# Nanobody design review: a Streptomyces peptidoglycan binding-like domain-containing protein

Target sequence: MPPPPAAKDPRCPTPVPPAPLAPTLRYGDSGAEVEKLQRLLAARGVYSGKFDGKYGTRTENAVSTFQWQNDIEGDDWGVYGPATRRALEG

Starting nanobody sequence: QVQLQESGGGLVQAGGSLRLSCAASGSTVSTLDVGWYRQAPGKQRELVAVILIDDTYYADSVKGRFTISRDNAKNTVYLQMDSLRPEDTAVYYCNARYRYGKGESYWGQGTQVTVSS

Predicted structure:
Amino acid sequence: MPPPPAAKDPRCPTPVPPAPLAPTLRYGDSGAEVEKLQRLLAARGVYSGKFDGKYGTRTENAVSTFQWQNDIEGDDWGVYGPATRRALEG
Amino acid sequence: QVQLQESGGGLVQAGGSLRLSCAASGSTVSTLDVGWYRQAPGKQRELVAVILIDDTYYADSVKGRFTISRDNAKNTVYLQMDSLRPEDTAVYYCNARYRYGKGESYWGQGTQVTVSS
């Protein structure tokens, strides 16, 4: 007998697959992940541009400023890599 | 590799002004992002201001009182500090980063600012 479906037994959940690794974002990138980044940076007060999903100079400057504020180590300056993401998203 | 030398610190009365200098050698300041940090005894280092190639940032505690600027002819970044308060007392450090650098940064030796009431 297979075990009951996870939806019917909350005490025996089906293992959740790990989330895909989030991409590193940099100048020239575009898309929903960049727009999400722009909104997060705006919430921290370092981004005041449009939420256009385009990683241009304003987004790059905001990432750099955030990296300065938080003494980020391990990412290239101006690049939204794993260490910067960890500090911003958490 | 860039080398940095801070100057301009000293003792000043509250309400006064100082200008700190961060003179660079080994690279031009026009290609650097430069920030000022400060650290009071027993406190964590805090970011004060940053000058990027085409933008600036100021901590809320200094906004409106401090101005960061770059003088390419003198290869120097300045921090103009006006309306100084006793709580601005700290060692001030400049830090430089190459734009698109690999996570390295370069520190000056620090300059003491003491604001008396």

The target is a Streptomyces peptidoglycan binding-like domain-containing protein, possibly a single domain of it. The site combines a helical stretch from Arg58 to Gln69 with loops bearing Tyr27, Trp77 and the acidic Asp71, Glu73, Asp75 and Asp76. Numbering is sequential along each chain and follows no antibody scheme. All structures and binding effects here are computed predictions, not laboratory measurements.

In the starting design, binder Asp33, Tyr37, Leu47, Val50, Asn95 and Arg97 surround target Trp68. The binder's CDR2 loop lies along target Asn61, Thr65 and Gln69, while CDR3 reaches target Glu60 and Trp77. Binder Arg45, in the framework, forms a salt bridge with target Asp71.

## Round 1: L52N and R97K

L52N in CDR2 and R97K in CDR3 are together predicted to weaken binding greatly relative to the start. Binder Leu52 originally rests against target Asn61, and binder Arg97 against target Trp68 and Trp77. The variant has no reliable modelled pose, and neither mutation can be blamed individually.

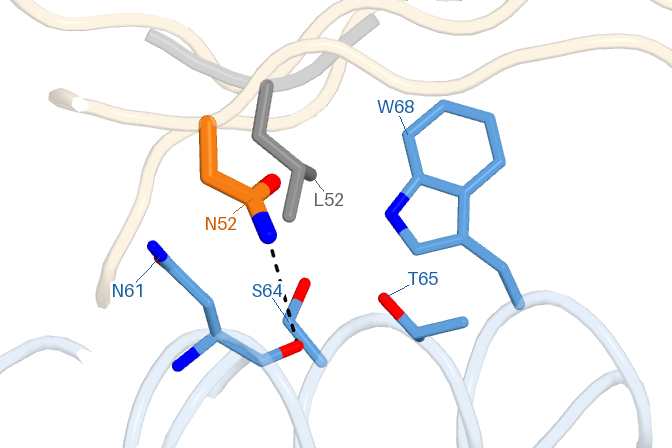
L52N near target Asn61, Ser64, Thr65 and Trp68, with the old side chain gray, the new one orange and target residues blue. The close-ups each come from a single predicted structure, whose polar contacts are dashed; the discussion ignores those that don't recur across predictions.

## Round 2: G103P

G103P in CDR3 is expected to reduce affinity. Glycine only grazes the target loop, whereas proline lies against target Asp75 and Trp77, but binder Asp33 loses contact with target Trp68. Proline restricts the backbone, which may be awkward in this version of CDR3.

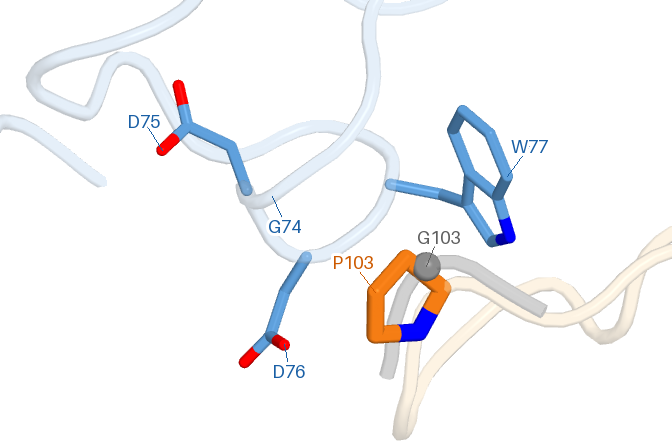
G103P beside target Gly74, Asp75, Asp76 and Trp77.

## Round 3: L52A

L52A on its own is strongly disfavored by the calculation. Alanine removes most of the side chain that meets target Asn61, and the binder can no longer be placed with confidence. Leucine's nonpolar bulk probably helps seat CDR2 against the helix.

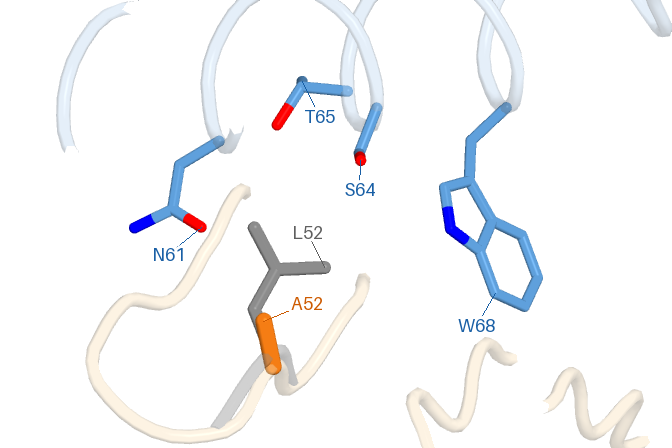
L52A laid onto the earlier design's pose, near target Asn61, Ser64, Thr65 and Trp68.

## Round 4: V34A and R97G

With V34A in CDR1 and R97G in CDR3, the design is expected to be a much weaker binder. Binder Val34 has only marginal contact with target Trp68, while binder Arg97 lies against both target tryptophans. Losing the arginine is the more obvious suspect, but the mutations come together and yield no dependable pose.

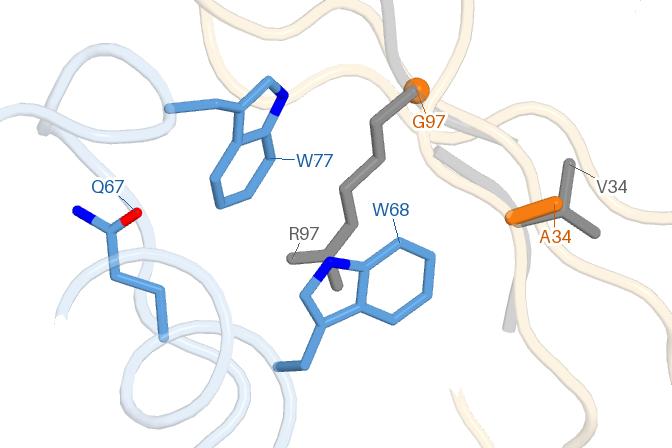
R97G and V34A laid onto the earlier design's pose, near target Gln67, Trp68 and Trp77.

## Round 5: G101S

G101S in CDR3 is predicted to leave binding about the same. Serine keeps glycine's backbone hydrogen bond to target Trp77. Nearby, binder Tyr100 gains its own backbone bond to that residue, and binder Arg99 engages target Glu60 and Ser64. These additions bring no clear benefit, so the start remains the running best.

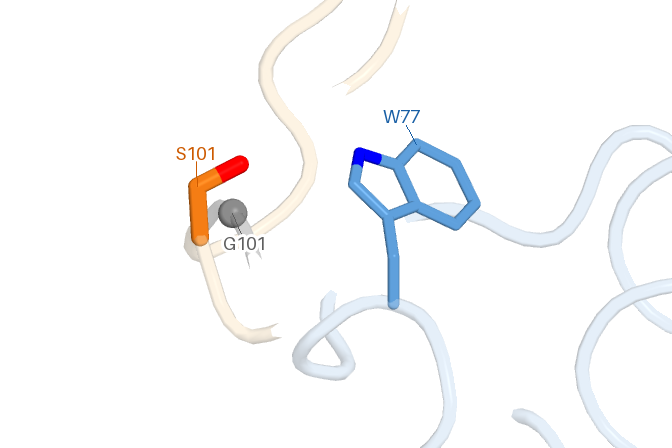
G101S beside target Trp77.

## Round 6: D55L and G103R

Combining D55L in CDR2 with G103R in CDR3 is predicted to impair binding severely. Beforehand, binder Asp55 just brushes target Asn61, and binder Gly103 skims the target's acidic loop. Arginine might seem suited to that loop, but no trustworthy pose emerges, and the light original contacts do not explain the loss.

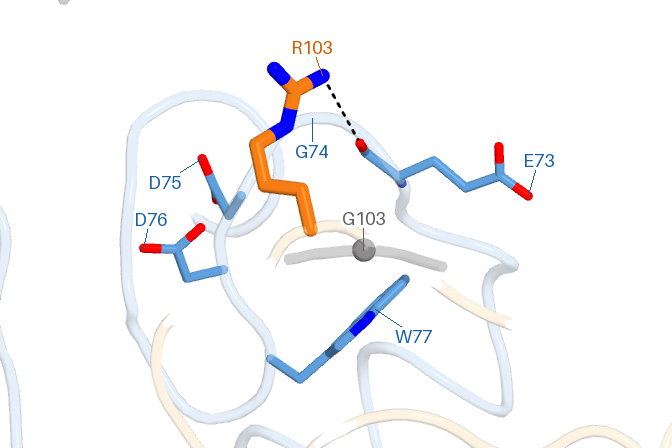
G103R beside the target loop from Glu73 to Trp77.

## Round 7: Y100R and G101S

The CDR3 pair Y100R and G101S is expected to enhance affinity, and both enter the running best. Binder Tyr100 offers target Glu60 a neutral hydrogen bond; arginine makes a salt bridge with it, touches target Tyr27 and bonds backbone to backbone with target Trp77. Binder Ser101 keeps its own backbone bond, while binder Asp33 and Asp54 lose their respective links to target Trp68 and Asn61.

Since G101S alone changes little, the gain points to arginine, at least alongside serine. Charge pairing is a likelier reason than the new backbone bond, which also appears in round 5.

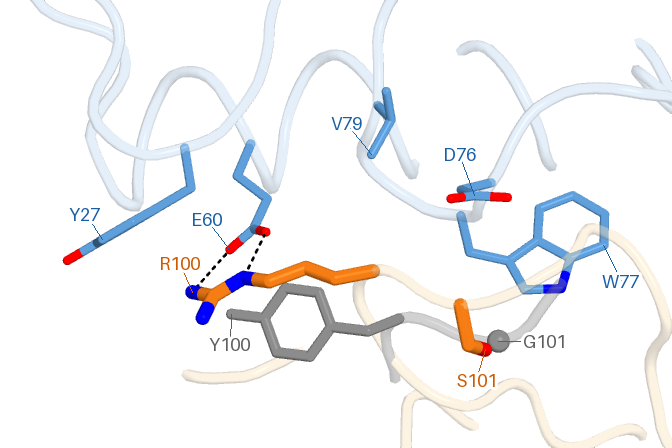
Y100R and G101S with target Tyr27, Glu60, Asp76, Trp77 and Val79.

## Round 8: G103P

Applied to the running best, G103P is predicted to strengthen binding and is carried forward. The proline ring settles against target Gly74, Asp75 and Trp77, where glycine offers almost no surface. The same mutation is disfavored in round 2, so its value depends on its neighbors. Binder Arg100 and Ser101 may hold CDR3 in a shape that accommodates proline.

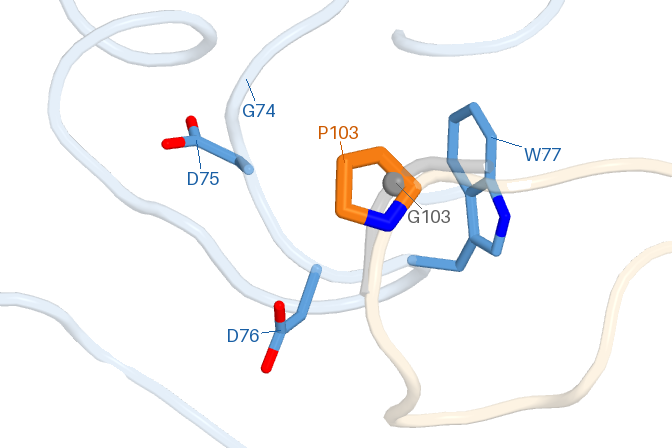
G103P with target Gly74, Asp75, Asp76 and Trp77.

## Round 9: Y57W and R100H

Y57W in CDR2 with R100H in CDR3 is disfavored by the calculation. Binder Trp57 covers target Thr65 and Gln69 as tyrosine does. Binder His100 loses target Tyr27 and trades the salt bridge to target Glu60 for a hydrogen bond. The shorter, mostly neutral histidine is a plausible cause, although tryptophan may contribute.

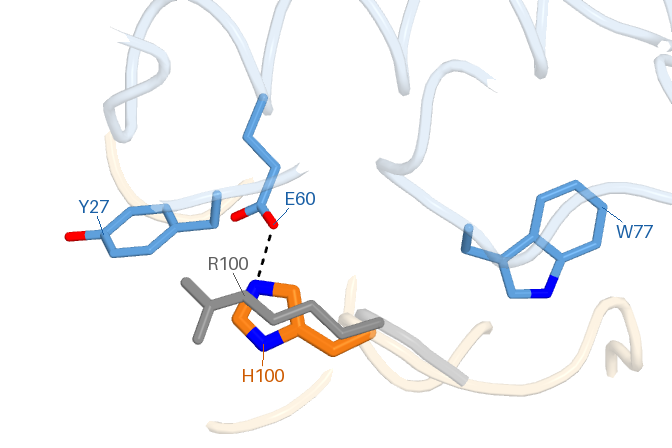
R100H near target Tyr27, Glu60 and Trp77.

## Round 10: V50A

V50A in CDR2 is expected to reduce affinity sharply. Alanine still touches target Trp68, but binder Leu47 loses target Gln69 and binder Pro103 loses target Gly74. New contacts elsewhere, including a hydrogen bond from binder Asn95 to target Trp68, do not compensate. Valine's branched side chain probably fills space beside the indole ring that alanine leaves empty.

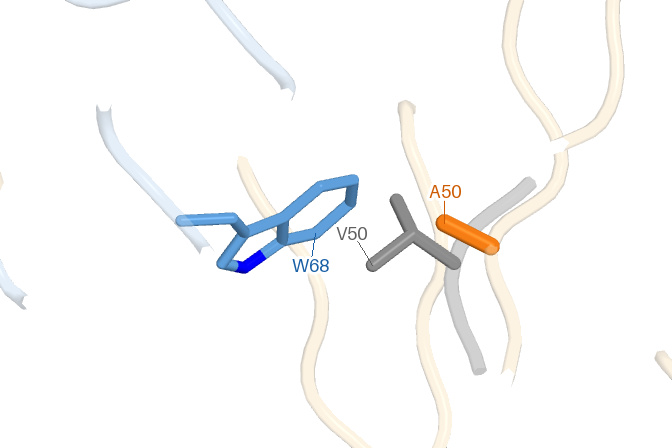
V50A beside target Trp68.

## Round 11: I53G and E104I

Together, I53G in CDR2 and E104I in CDR3 are predicted to improve binding, and both join the running best. Binder position 53 gives up contact with target Thr57, but its neighbors gain. Binder Leu52 makes a backbone hydrogen bond to target Asn61, and binder Asp55 bonds to that residue while forming a salt bridge with target Arg58. Binder Ile104 retains the backbone bond to target Trp77.

Glycine may let CDR2 settle onto the helix, and isoleucine removes a negative charge near an acidic target loop. Their contributions cannot be separated.

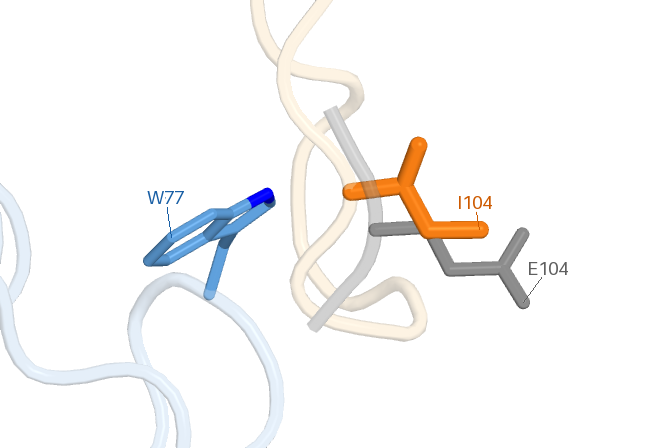
E104I beside target Trp77.

## Round 12: L52G

The L52G variant is expected to be a far weaker binder. Packing and backbone bonding to target Asn61 dwindle to a glancing contact, and binder Asp55 loses its salt bridge with target Arg58, although binder Asp33 gains a bond to target Ser64. As with alanine, removing leucine's bulk appears to unseat CDR2.

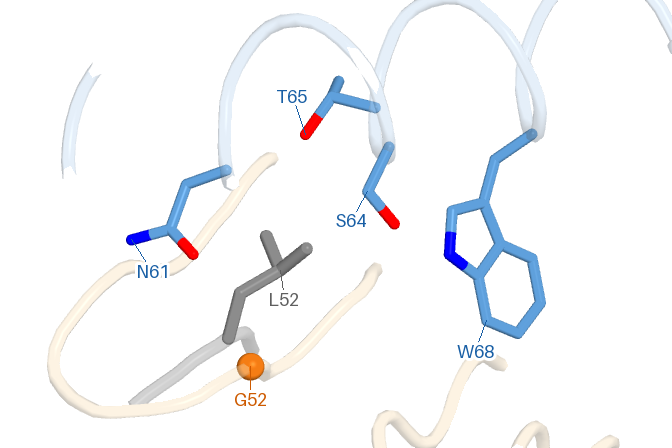
L52G near target Asn61, Ser64, Thr65 and Trp68.

## Round 13: R97K and P103K

Two CDR3 lysines, R97K and P103K, are predicted to weaken binding greatly. Binder Lys97 still meets both target tryptophans, but binder Lys103 keeps only target Asp75, losing proline's contacts with target Glu73 and Trp77. Target Trp77 also loses its bond to binder Ile104 and gains one to binder Asp33. Proline's rigidity, arginine's flat guanidinium group or both may be missed.

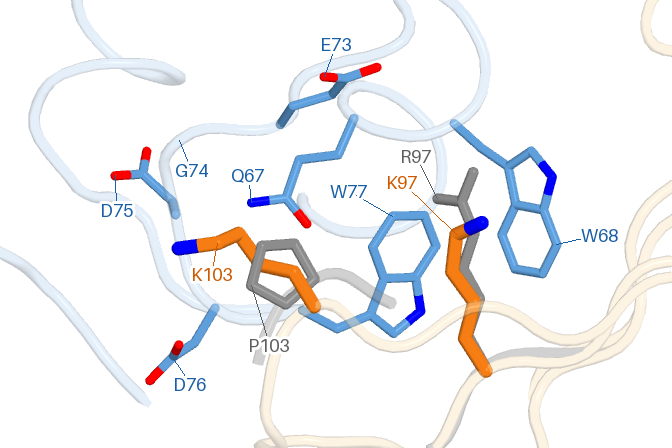
P103K and R97K with target Gln67, Trp68 and the loop from Glu73 to Trp77.

## Round 14: R100H

By itself, R100H is predicted to impair binding. Histidine touches and hydrogen-bonds to target Glu60, but the salt bridge disappears, along with the contact with target Tyr27 and the backbone bond to target Trp77. This isolated mutation supports the inference that arginine's reach and charge matter here.

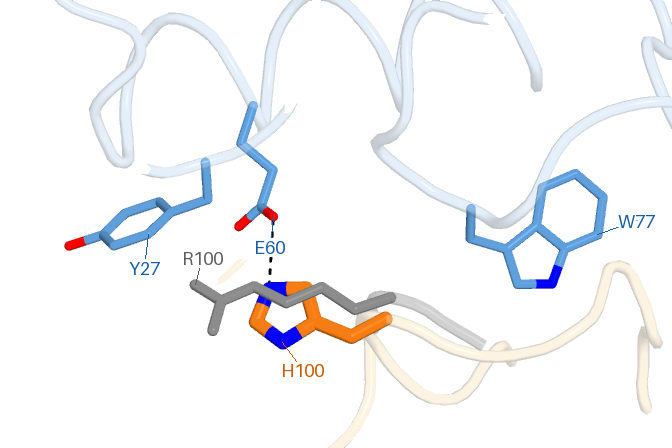
R100H with target Tyr27, Glu60 and Trp77.

## Round 15: R100Y and I104V

The calculation strongly disfavors R100Y combined with I104V. Returning to tyrosine forfeits the salt bridge with target Glu60 and the contact with target Tyr27, and binder Pro103 loses target Asp75. Both mutated positions keep their backbone bonds to target Trp77. The result fits a preference for arginine, though the smaller valine may share responsibility.

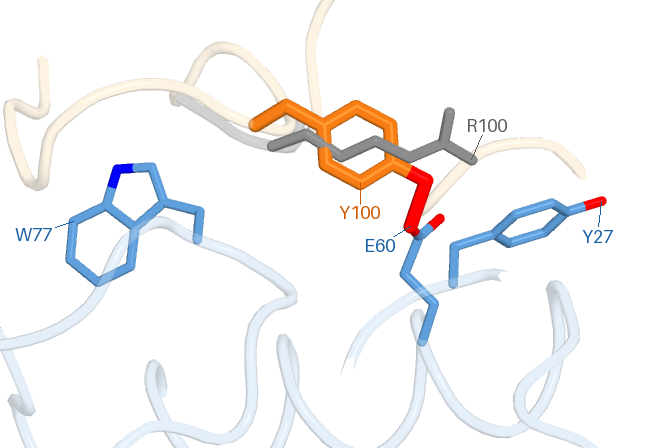
R100Y near target Tyr27, Glu60 and Trp77.

## Round 16: R97V and I104L

R97V with I104L is expected to reduce affinity drastically. The pose is too uncertain to show what becomes of the packing on both target tryptophans or the backbone bond to target Trp77. Valine is probably too short to stand in for binder Arg97, but its effect is not isolated.

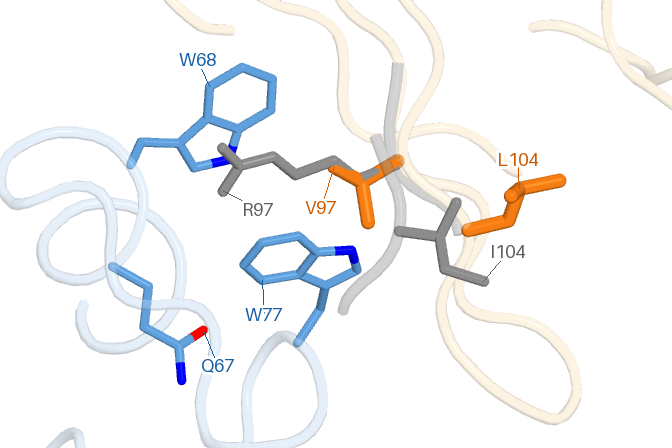
R97V and I104L laid onto the earlier design's pose, near target Gln67, Trp68 and Trp77.

## Round 17: G35L and I104Y

A design carrying G35L in CDR1 and I104Y in CDR3 is expected to be a much weaker binder. Binder Leu35 and Leu52 now press on target Trp68, while binder Tyr37 loses it. Binder Tyr104 keeps the backbone bond to target Trp77, but binder Pro103 leaves target Asp75. Added bulk at either position may distort the fit.

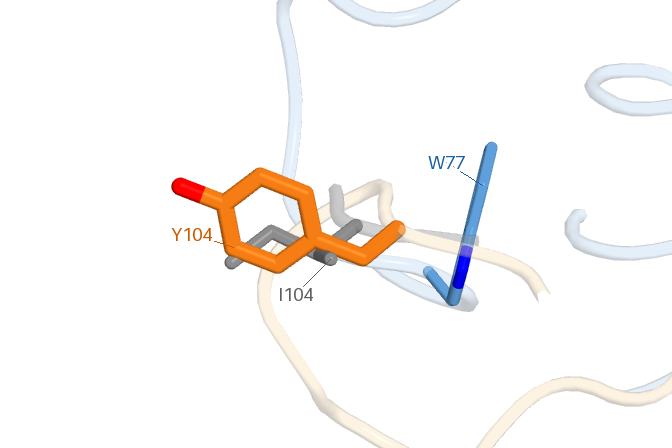
I104Y beside target Trp77.

## Round 18: N95H

N95H, at the base of CDR3, is predicted to weaken binding. Histidine preserves asparagine's packing against target Trp68 and adds a hydrogen bond to it, while binder Tyr37 gains a bond to that residue's backbone. The contacts do not explain the decline; the larger ring may fit less comfortably.

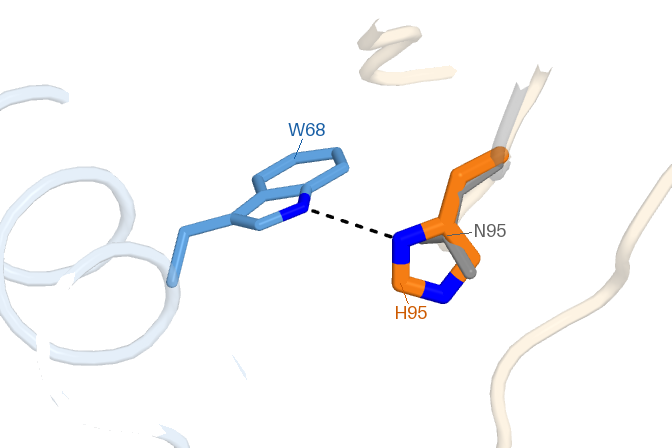
N95H beside target Trp68.

## Round 19: Y57I and I104L

Pairing Y57I with I104L is predicted to impair binding. Binder Ile57 retains target Thr65 but loses tyrosine's packing and hydrogen bond with target Gln69. Binder Leu52 and Asp55 also lose interactions with target Asn61, and the salt bridge to target Arg58 disappears. Binder Leu104 keeps its backbone bond, so the losses suggest position 57 without isolating it.

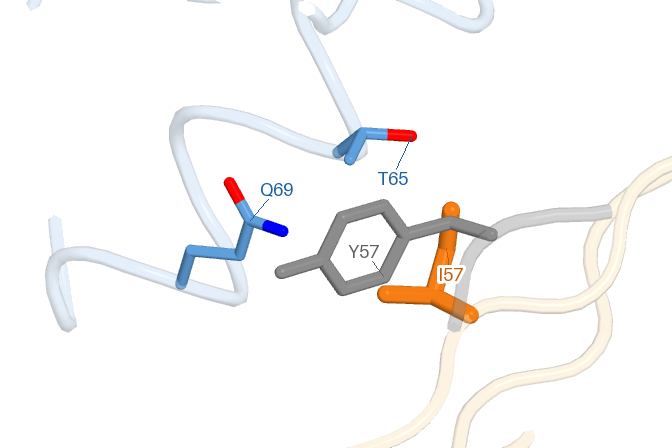
Y57I near target Thr65 and Gln69.

## The resulting design

The overall best comes from round 11 and carries I53G, Y100R, G101S, G103P and E104I. It is expected to be a much stronger binder than the start, and its interface is modelled with confidence.

Final sequence: QVQLQESGGGLVQAGGSLRLSCAASGSTVSTLDVGWYRQAPGKQRELVAVILGDDTYYADSVKGRFTISRDNAKNTVYLQMDSLRPEDTAVYYCNARYRRSKPISYWGQGTQVTVSS

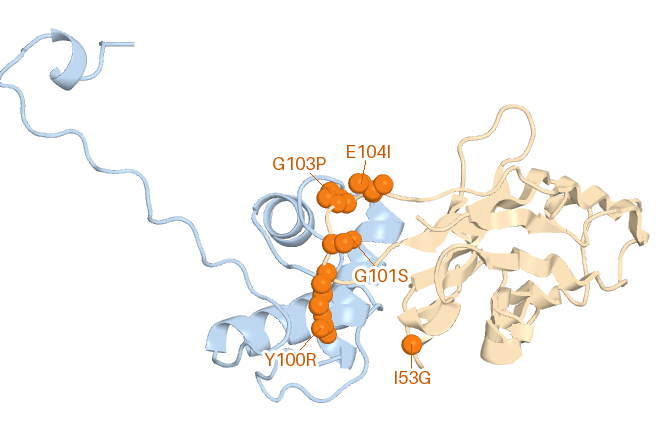
The whole final complex, with the target pale blue, the binder pale orange and side chains that differ from the start shown as orange spheres.

## What this target wants from a binder

The predictions favor a closely fitted pocket around target Trp68, built from binder Tyr37, Leu47, Val50, Asn95 and Arg97, with binder Arg45 pairing with target Asp71 alongside. Shrinking binder Val50 to alanine or enlarging Asn95 to histidine is disfavored. Every variant replacing binder Arg97 fares much worse, as does the one enlarging Gly35, although each carries a second mutation.

Along the helix, the calculation prefers the bulk of binder Leu52 against target Asn61, and designs keeping binder Tyr57, whose ring and hydroxyl suit target Thr65 and Gln69. Binder Asp55 supplies a negative partner for target Arg58 once Gly53 and Ile104 are introduced, two binder residues supported only as a pair.

In CDR3, the predictions favor a long, positive Arg100 facing target Glu60 and Tyr27, and a backbone that bonds to target Trp77 at binder positions 100, 101 and 104. Binder Pro103 is favored with Arg100 and Ser101 present, but not in the starting loop. Both paired variants that put a positive residue at binder position 103 are strongly disfavored despite the acidic target loop nearby. The calculations thus argue against trimming the nonpolar anchors, crowding the tryptophan pocket, or assuming that an extra charge or hydrogen bond will help.